The starting design was a nanobody (VHH) that sat against a short helical stretch and neighboring loops of a GGDEF domain-containing protein from Dorea longicatena. The structures and binding changes described here were predicted by a computational model and were not observed experimentally.

Target sequence: MRVFFYVKIYAFLSVSINHVEYFKGKYGMLYTENILRKGVQIFQKSTKEDVKICRVSENIFYFWLMESVELEIYIQQLKEAFRKKGEEEDLPFSFSNGIVI

Starting nanobody sequence: QVKLEESGGGLVQAGGSLRLSCAASGSTFSILYMGWFRQAPGKEREFVADINWSSGRTYYADSVKGRFTIYRDNYKNTVYLQMNSLKPEDTAVYYCNALTRRGSKIYWGQGTQVTVSS

The two are predicted to dock like this:
């Protein structure tokens, strides 16, 4: 019998929405807040019971994820959602991420 | 990495015209947008115009609409800013920029001075 008291691995994902200073310069602060809200909506729609999200600044978010295998697929799905939204809105809409296990 | 090199700045009389060029080199396949900002002495840098690299769609600041035209040559990886009906308030250092899909960074040129005399 195998005991996995510490087998359940979770990953820490940092996400930074790109180009915020560009958006502020081009569109002003109010419209930039609306752009950021579209990013938040994507994160919320992608949330599963095993994903917790904390907004730590204007454009930086921390994600707590329960399994590393789902992490890669999860990130790819987020990237694709941002890409599609960027095409729809004619915006350079993307994020950068880091992973800590 | 993308490198940007502006040219075409100079001194021109009010009502005159000038064309700025900005050539991109390096990892240019990832460019999404190229455009221009400007900064006059003692003022904040302000958006002028940009162009979506794939679609060719343009966007202009209200202060330059109808006078400035941005256009691109995808073959040369170059963006142009045609500036007509220049006014003294257009005097500034003009900075080319590029946004890419890879990475979070905005690439900036060194800037080119435009001076409009009355």
């Amino acid at each position: 019998m195998r005991v996995f008291f510490y087998v359940k691995i979770y990953a820490f994902l940092s996400v930074s929405i790109n180009h915020v200073e560009y958006f502020k310069g081009k569109y002003g602060m109010l419209y930039t807040e609306n752009i950021l809200r579209k990013g938040v909506q994507i994160f919320q729609k992608s949330t599963k019971e095993d994903v917790k999200i904390c907004r730590v600044s204007e454009n930086i978010f921390y994600f707590w994820l329960m399994e590393s295998v789902e992490l890669e697929i999860y990130i790819q799905q987020l990237k694709e959602a941002f890409r599609k939204k960027g095409e729809e809105e004619d915006l350079p809409f993307s994020f950068s991420n880091g992973i800590v296990i | 990495q993308v490198k940007l090199e502006e040219s075409g700045g100079g001194l021109v009389q009010a009502g005159g015209s000038l064309r700025l060029s900005c050539a991109a080199s390096g990892s240019t396949f990832s460019i999404l947008y190229m455009g221009w900002f400007r900064q006059a002495p003692g003022k904040e840098r302000e958006f002028v115009a940009d162009i979506n690299w794939s679609s060719g769609r343009t966007y202009y600041a209200d202060s330059v609409k109808g006078r400035f035209t941005i256009y691109r040559d995808n073959y040369k990886n170059t963006v142009y800013l045609q500036m007509n009906s220049l006014k003294p308030e257009d005097t500034a250092v003009y900075y080319c920029n590029a946004l890419t899909r890879r990475g979070s960074k905005i690439y900036w040129g060194q800037g080119t001075q435009v001076t409009v005399s009355s």

Residues were numbered sequentially along each chain, not by an antibody scheme. The binder's framework residues Phe37 and Phe47 lay against the target helix, the first at Tyr22 and Gly25, the second at Lys26. In CDR2, Asp50 hydrogen-bonded to target Tyr22 and formed a salt bridge with Lys26, while Tyr59 rested on Lys26 and Tyr27. Binder Asn52 and Arg57 engaged Asp90 in a target loop. In CDR1, Leu32 and Tyr33 covered the nearby Pro92, with Tyr33 also hydrogen-bonding to the Asp90 backbone. From CDR3, Leu99 contacted target His19, Tyr22 and Pro92, and Ile106 contacted Tyr22.

Each design was built on and compared with the reference, meaning the best design up to that point. All substitutions were in the binder.

The first design, p.Tyr59Trp, enlarged the CDR2 ring that lay on target Lys26 and Tyr27. It ranked lower than the reference. Tryptophan kept the Lys26 contact but lost Tyr27, and the salt bridge from binder Arg57 to Asp90 disappeared. Binder Phe47 gained a contact with Gly25, but Arg102 came close to the like-charged target Arg83. The larger ring may have shifted the binder's seating.

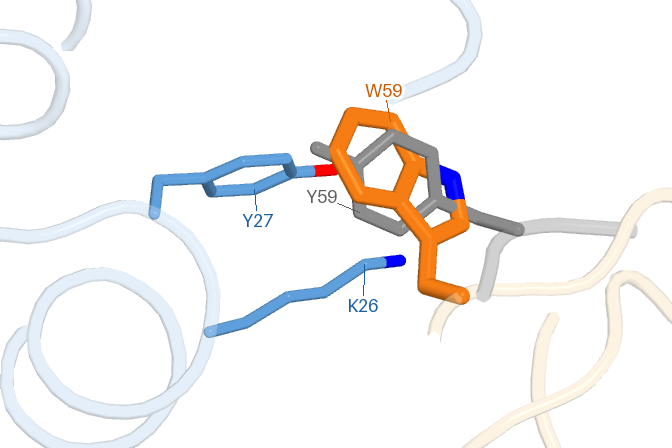
The p.Tyr59Trp substitution beside target Lys26 and Tyr27, with the old side chain in gray, the new one in orange and target residues in blue. Throughout, dashed lines are the polar contacts of just the one model drawn; the discussion ignores those that don't recur across predictions.

Next, p.Leu99Ile and p.Ile106Gly altered the two CDR3 side chains on target Tyr22, of which Leu99 also reached His19 and Pro92. The calculation rated this design about level with the reference, which was retained. Ile99 kept all of leucine's partners, whereas Gly106 left Tyr22 and only grazed His19. New hydrogen bonds from the backbone of binder Gly103 and Ser104 to His19, with Phe47 now meeting Gly25, may have offset the lost packing.

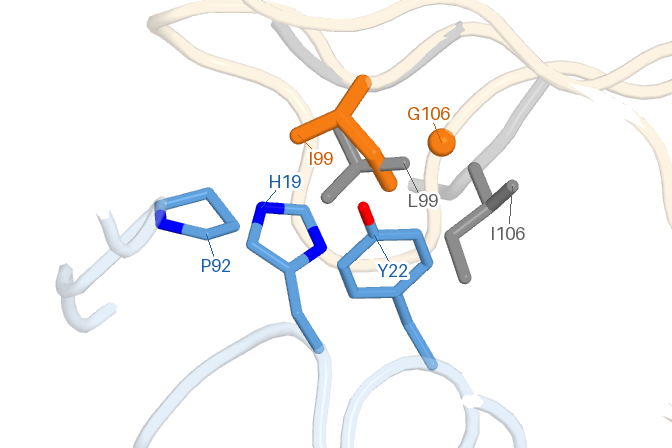
The p.Leu99Ile and p.Ile106Gly substitutions with target His19, Tyr22 and Pro92.

The pair p.Thr100Tyr and p.Ser104Leu replaced small polar CDR3 residues that brushed target His19 and, in the case of Ser104, Asn18 and Ser96. By the model, this design was far less likely to bind, and it could not be placed reliably on the target. Added bulk may have crowded this edge or reshaped the loop, but neither substitution was tested alone.

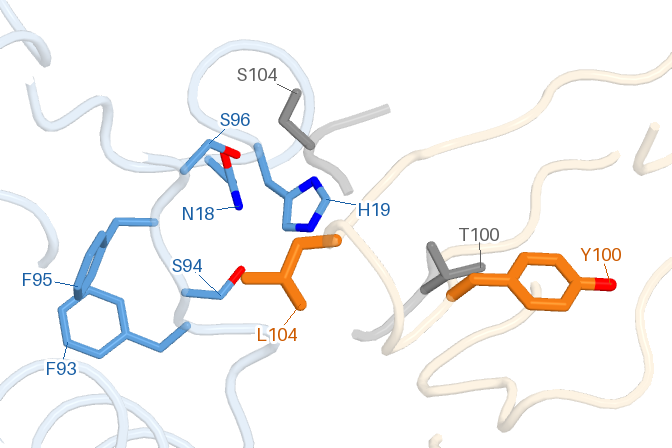
The p.Ser104Leu and p.Thr100Tyr substitutions overlaid on the reference pose, near target Asn18, His19 and Phe93 through Ser96.

Another design combined p.Tyr33Leu, p.Asn97Arg and p.Leu99Phe. Tyr33 had engaged target Asp90 and Pro92, Asn97 had lightly touched Tyr22, and Leu99 had spanned His19, Tyr22 and Pro92. The combination was strongly disfavored by the calculation and yielded no dependable binding orientation. It removed a hydrogen-bonding ring and introduced larger side chains near Tyr22, and any of these changes could have contributed.

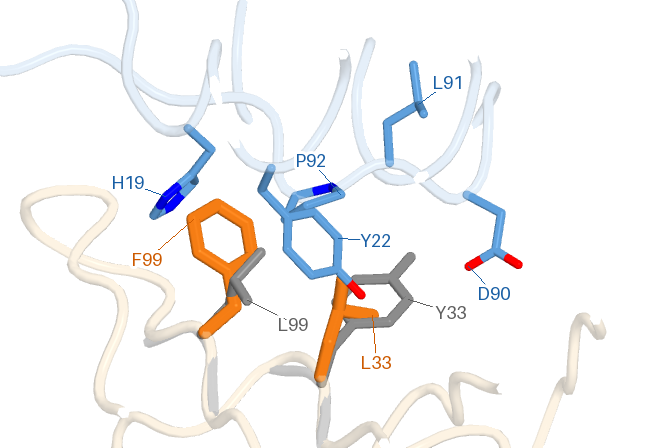
The p.Tyr33Leu and p.Leu99Phe substitutions overlaid on the reference pose, with target His19, Tyr22, Asp90, Leu91 and Pro92.

With p.Asp50Trp and p.Leu99Val, the acidic partner of target Tyr22 and Lys26 became aromatic, and the side chain spanning His19, Tyr22 and Pro92 was shortened. The result was far inferior by the score, with no trustworthy complex. Tryptophan could not reproduce the salt bridge and probably needed more room, although the shorter valine may also have mattered.

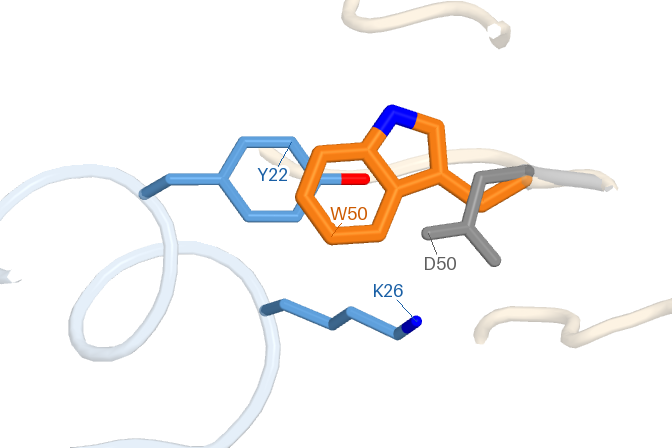
The p.Asp50Trp substitution overlaid on the reference pose, beside target Tyr22 and Lys26.

The substitution p.Leu99Phe was then made alone, at the same contact with target His19, Tyr22 and Pro92. It ranked far lower, and the binder's placement was again uncertain. This change was therefore sufficient to disrupt the modelled interface, suggesting that the space between these target residues did not accommodate a rigid aromatic ring.

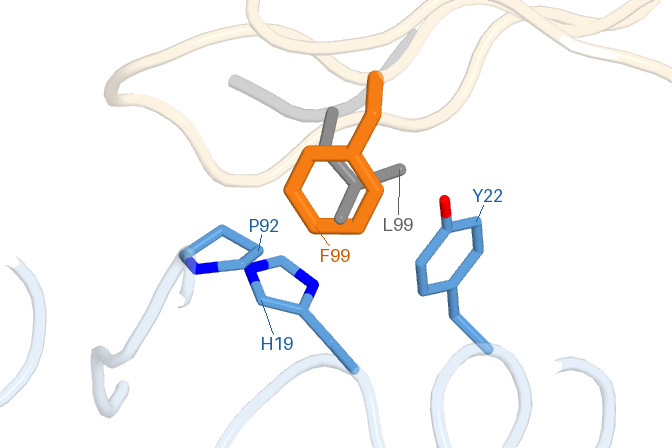
The p.Leu99Phe substitution among target His19, Tyr22 and Pro92.

In the following design, p.Arg57Ser removed the positive charge paired with target Asp90, and p.Gly103Pro replaced a CDR3 glycine in marginal contact with Asn18, His19 and Ser96. The pair was computed to be highly unfavorable, and no reliable pose emerged. Loss of the salt bridge and proline's restriction of the loop backbone were both plausible causes.

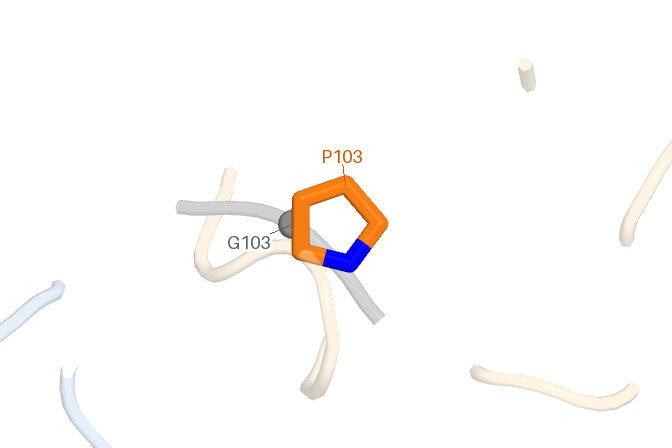
The p.Gly103Pro substitution overlaid on the reference pose, with no target residue close enough to be drawn.

The single substitution p.Arg57Lys exchanged one basic residue for another at the salt bridge to target Asp90. The calculation favored it, and this design became the reference. Lys57 preserved the bridge without adding partners, so the contacts did not explain the gain. The slimmer lysine may simply have fitted the same interaction more easily.

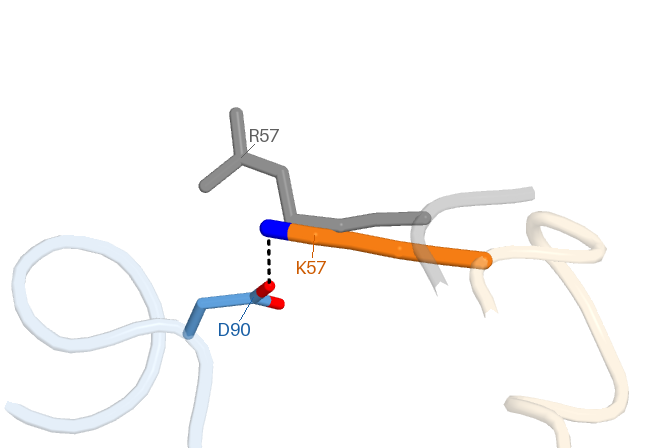
The p.Arg57Lys substitution beside target Asp90.

On that background, p.Leu32Ile and p.Arg102Ser were introduced together. Leu32 in CDR1 now only skimmed target His19 and Pro92, and Arg102 in CDR3 had no persistent partner. The design was more likely to bind, by the model, and both substitutions were carried forward. Ile32 settled against Pro92, Ser102 lightly touched Ser96, and binder Tyr33 gained a contact with Tyr22. Closer nonpolar packing by CDR1 may have helped, as may removal of an unpaired charge, but the effects were not separated.

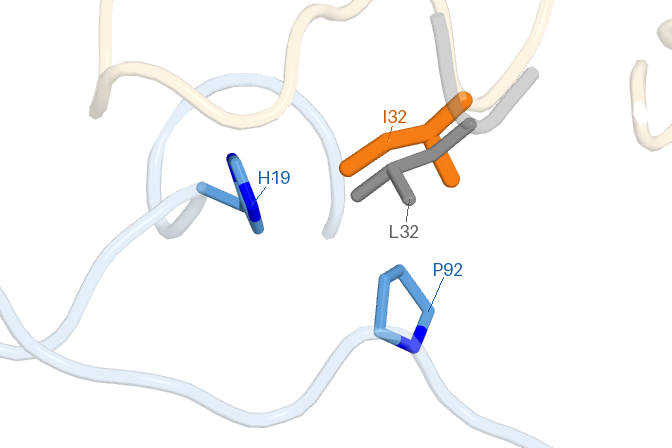
The p.Leu32Ile substitution near target His19 and Pro92.

The substitution p.Asp50Pro replaced the carboxylate that hydrogen-bonded to target Tyr22 and paired with Lys26. It was far inferior by the score and left the binder without a well-defined position. Proline could supply neither interaction and may also have distorted the backbone. Together with the tryptophan design, this suggested that the site depended on aspartate's polar contacts.

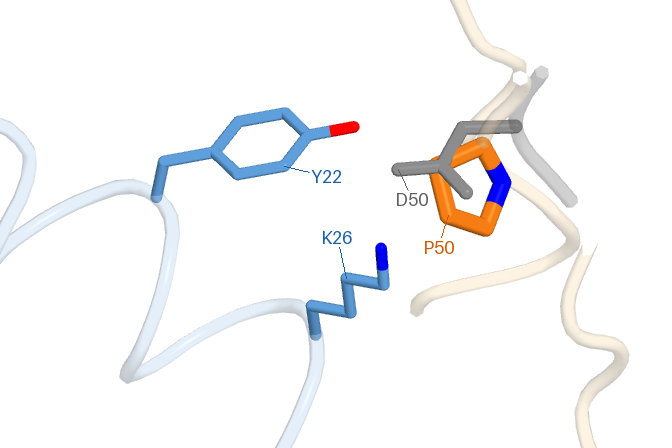
The p.Asp50Pro substitution overlaid on the reference pose, with target Tyr22 and Lys26.

A further design carried p.Ser54Gly in CDR2 with p.Leu99Ile and p.Ser104Arg in CDR3. Neither serine had a stable target contact, while Leu99 lay on His19 and Tyr22. This combination ranked lower. Ile99 additionally reached Pro92 and Arg104 lay against Ser96, but binder Tyr33 lost Tyr22, and Gly54 remained out of contact. That lost packing or a more flexible CDR2 may have outweighed the new interactions.

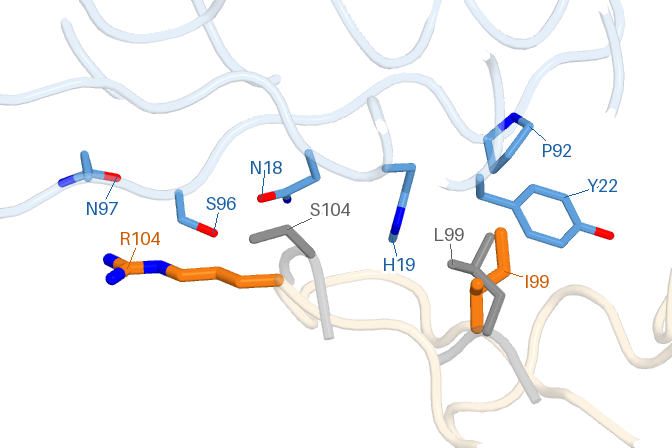
The p.Leu99Ile and p.Ser104Arg substitutions with target Asn18, His19, Tyr22, Pro92, Ser96 and Asn97.

With p.Tyr33Phe, only the hydroxyl was removed from the CDR1 ring resting on target Tyr22 and Pro92. The change was computed to be unfavorable. Phenylalanine kept both contacts, and binder Ser104 even gained hydrogen bonds to His19, so the contacts offered no clear explanation. The hydroxyl may have had a polar role near the Asp90 backbone, to which Tyr33 had hydrogen-bonded in the starting design.

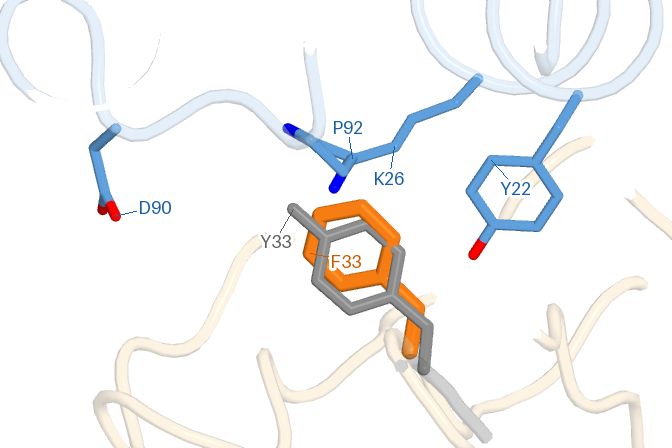
The p.Tyr33Phe substitution near target Tyr22, Lys26, Asp90 and Pro92.

The next design joined p.Tyr59Trp with p.Ser104Lys and p.Ile106Val. Tyr59 had contacted target Lys26 and Tyr27, Ile106 had contacted Tyr22, and Ser104 had lacked a regular partner. The model judged it less likely to bind. Val106 stayed on Tyr22, Lys104 grazed Ser96 and binder Leu99 regained Pro92, but Trp59 lost Tyr27 and Tyr33 lost Tyr22. The result was consistent with the cost of tryptophan alone, though the other substitutions could have contributed.

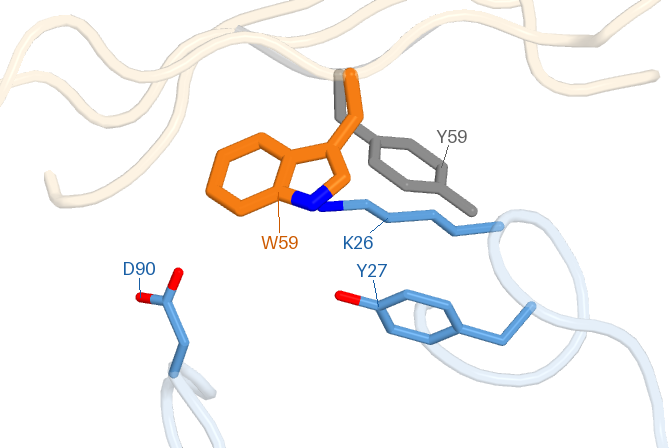
The p.Tyr59Trp substitution with target Lys26, Tyr27 and Asp90.

Three polar residues were introduced by p.Tyr59Asn, p.Leu99Glu and p.Ile106Thr. The original side chains had lain on the target helix, Tyr59 at Lys26 and Tyr27 and the other two at Tyr22, with Leu99 also on His19. The calculation strongly disfavored this design. Glu99 kept its neighbors and hydrogen-bonded to His19, and the binder's Ser102 backbone bonded to Asn18. However, Asn59 lost Tyr27, and Thr106 made only glancing contact with Glu21 and Tyr22. The new hydrogen bonds probably could not repay the lost hydrophobic packing and the cost of partly burying a charge.

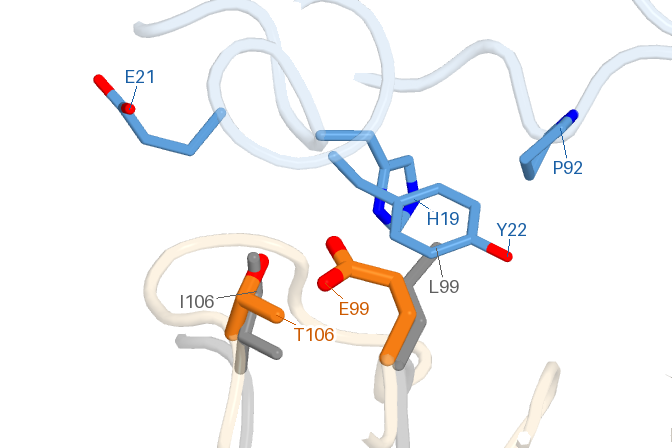
The p.Leu99Glu and p.Ile106Thr substitutions with target His19, Glu21, Tyr22 and Pro92.

Another combination comprised p.Tyr33Val, p.Tyr59Trp and p.Ser102Asn. Tyr33 had covered target Tyr22 and Pro92, Tyr59 had covered Lys26 and Tyr27, and Ser102 had brushed Ser96. It ranked far below the reference. Val33 reached only Pro92, which binder Leu99 also contacted, and Asn102 skimmed Asn18 and Ser96. Trp59 kept both partners this time, so loss of Tyr27 could not account for every tryptophan result. Removal of the ring at position 33 was a likely contributor but was not isolated.

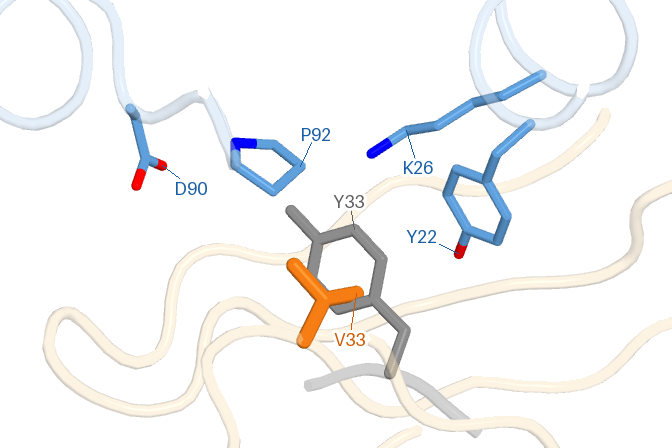
The p.Tyr33Val substitution near target Tyr22, Lys26, Asp90 and Pro92.

The substitution p.Leu99Tyr put a phenolic ring in place of the aliphatic side chain on target His19 and Tyr22. By the model, the design was much less likely to bind, and no convincing complex formed. The agreement with phenylalanine supported the inference that this site was too confined for an aromatic ring.

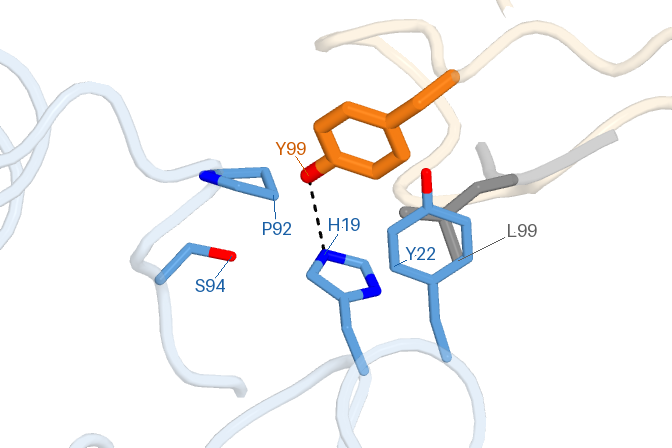
The p.Leu99Tyr substitution with target His19, Tyr22, Pro92 and Ser94.

The CDR3 substitutions p.Leu99Ile and p.Ser104Arg were also combined with p.Met34Ile in CDR1. Of the original residues, only Leu99 had steady target contacts, with His19 and Tyr22. This design was superior by the score and became the reference. Ile99 kept both partners, while Ile34 and Arg104 made no lasting contact, leaving the gain unexplained at the interface. The same CDR3 pair had ranked lower alongside p.Ser54Gly, so the difference lay in gaining Ile34, keeping Ser54, or both. Position 34 usually faces the nanobody core, and isoleucine there may have steadied the neighboring Tyr33.

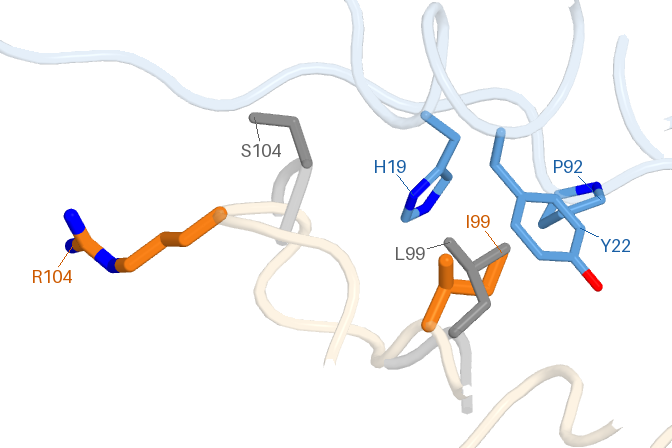
The p.Leu99Ile and p.Ser104Arg substitutions with target His19, Tyr22 and Pro92.

This design was the best overall. It carried p.Leu32Ile, p.Met34Ile, p.Arg57Lys, p.Leu99Ile, p.Arg102Ser and p.Ser104Arg, ranked far higher than the starting design, and had a confidently predicted interface. In the final model, the binder's Ser102 backbone also hydrogen-bonded to target Ser96, and Ile106 contacted Glu21 as well as Tyr22.

Final nanobody sequence: QVKLEESGGGLVQAGGSLRLSCAASGSTFSIIYIGWFRQAPGKEREFVADINWSSGKTYYADSVKGRFTIYRDNYKNTVYLQMNSLKPEDTAVYYCNAITRSGRKIYWGQGTQVTVSS

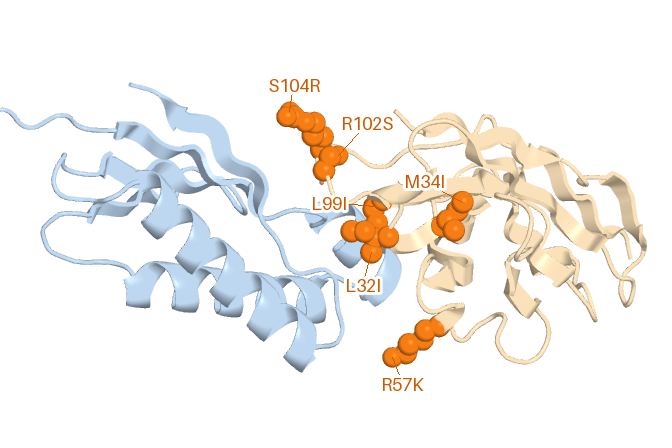
The whole final complex, with the target in pale blue, the binder in pale orange and side chains that differ from the start as orange spheres.

Overall, the predictions favored a binder that surrounded target Tyr22 with nonpolar side chains and met Lys26 and Asp90 with opposite charges. The preferred residues were aspartate at binder position 50, for Tyr22 and Lys26, and lysine at 57, for Asp90. Tyrosine was preferred at 33, over Tyr22 and Pro92, and at 59, over Lys26 and Tyr27. Position 99 suited leucine or isoleucine against His19 and Tyr22. Ile32 on Pro92, Ile106 on Tyr22, and the untested framework residues Phe37 and Phe47 completed the packing, although a design with glycine at 106 held its rank. The calculation disfavored aromatic rings at 99, tryptophan at 59, and designs that replaced Asp50 or Tyr33, removed the charge at 57, or made several packing residues polar. Its gains came from largely conservative substitutions that preserved the central contacts, and additional hydrogen bonds at the edge did not reliably improve predicted binding.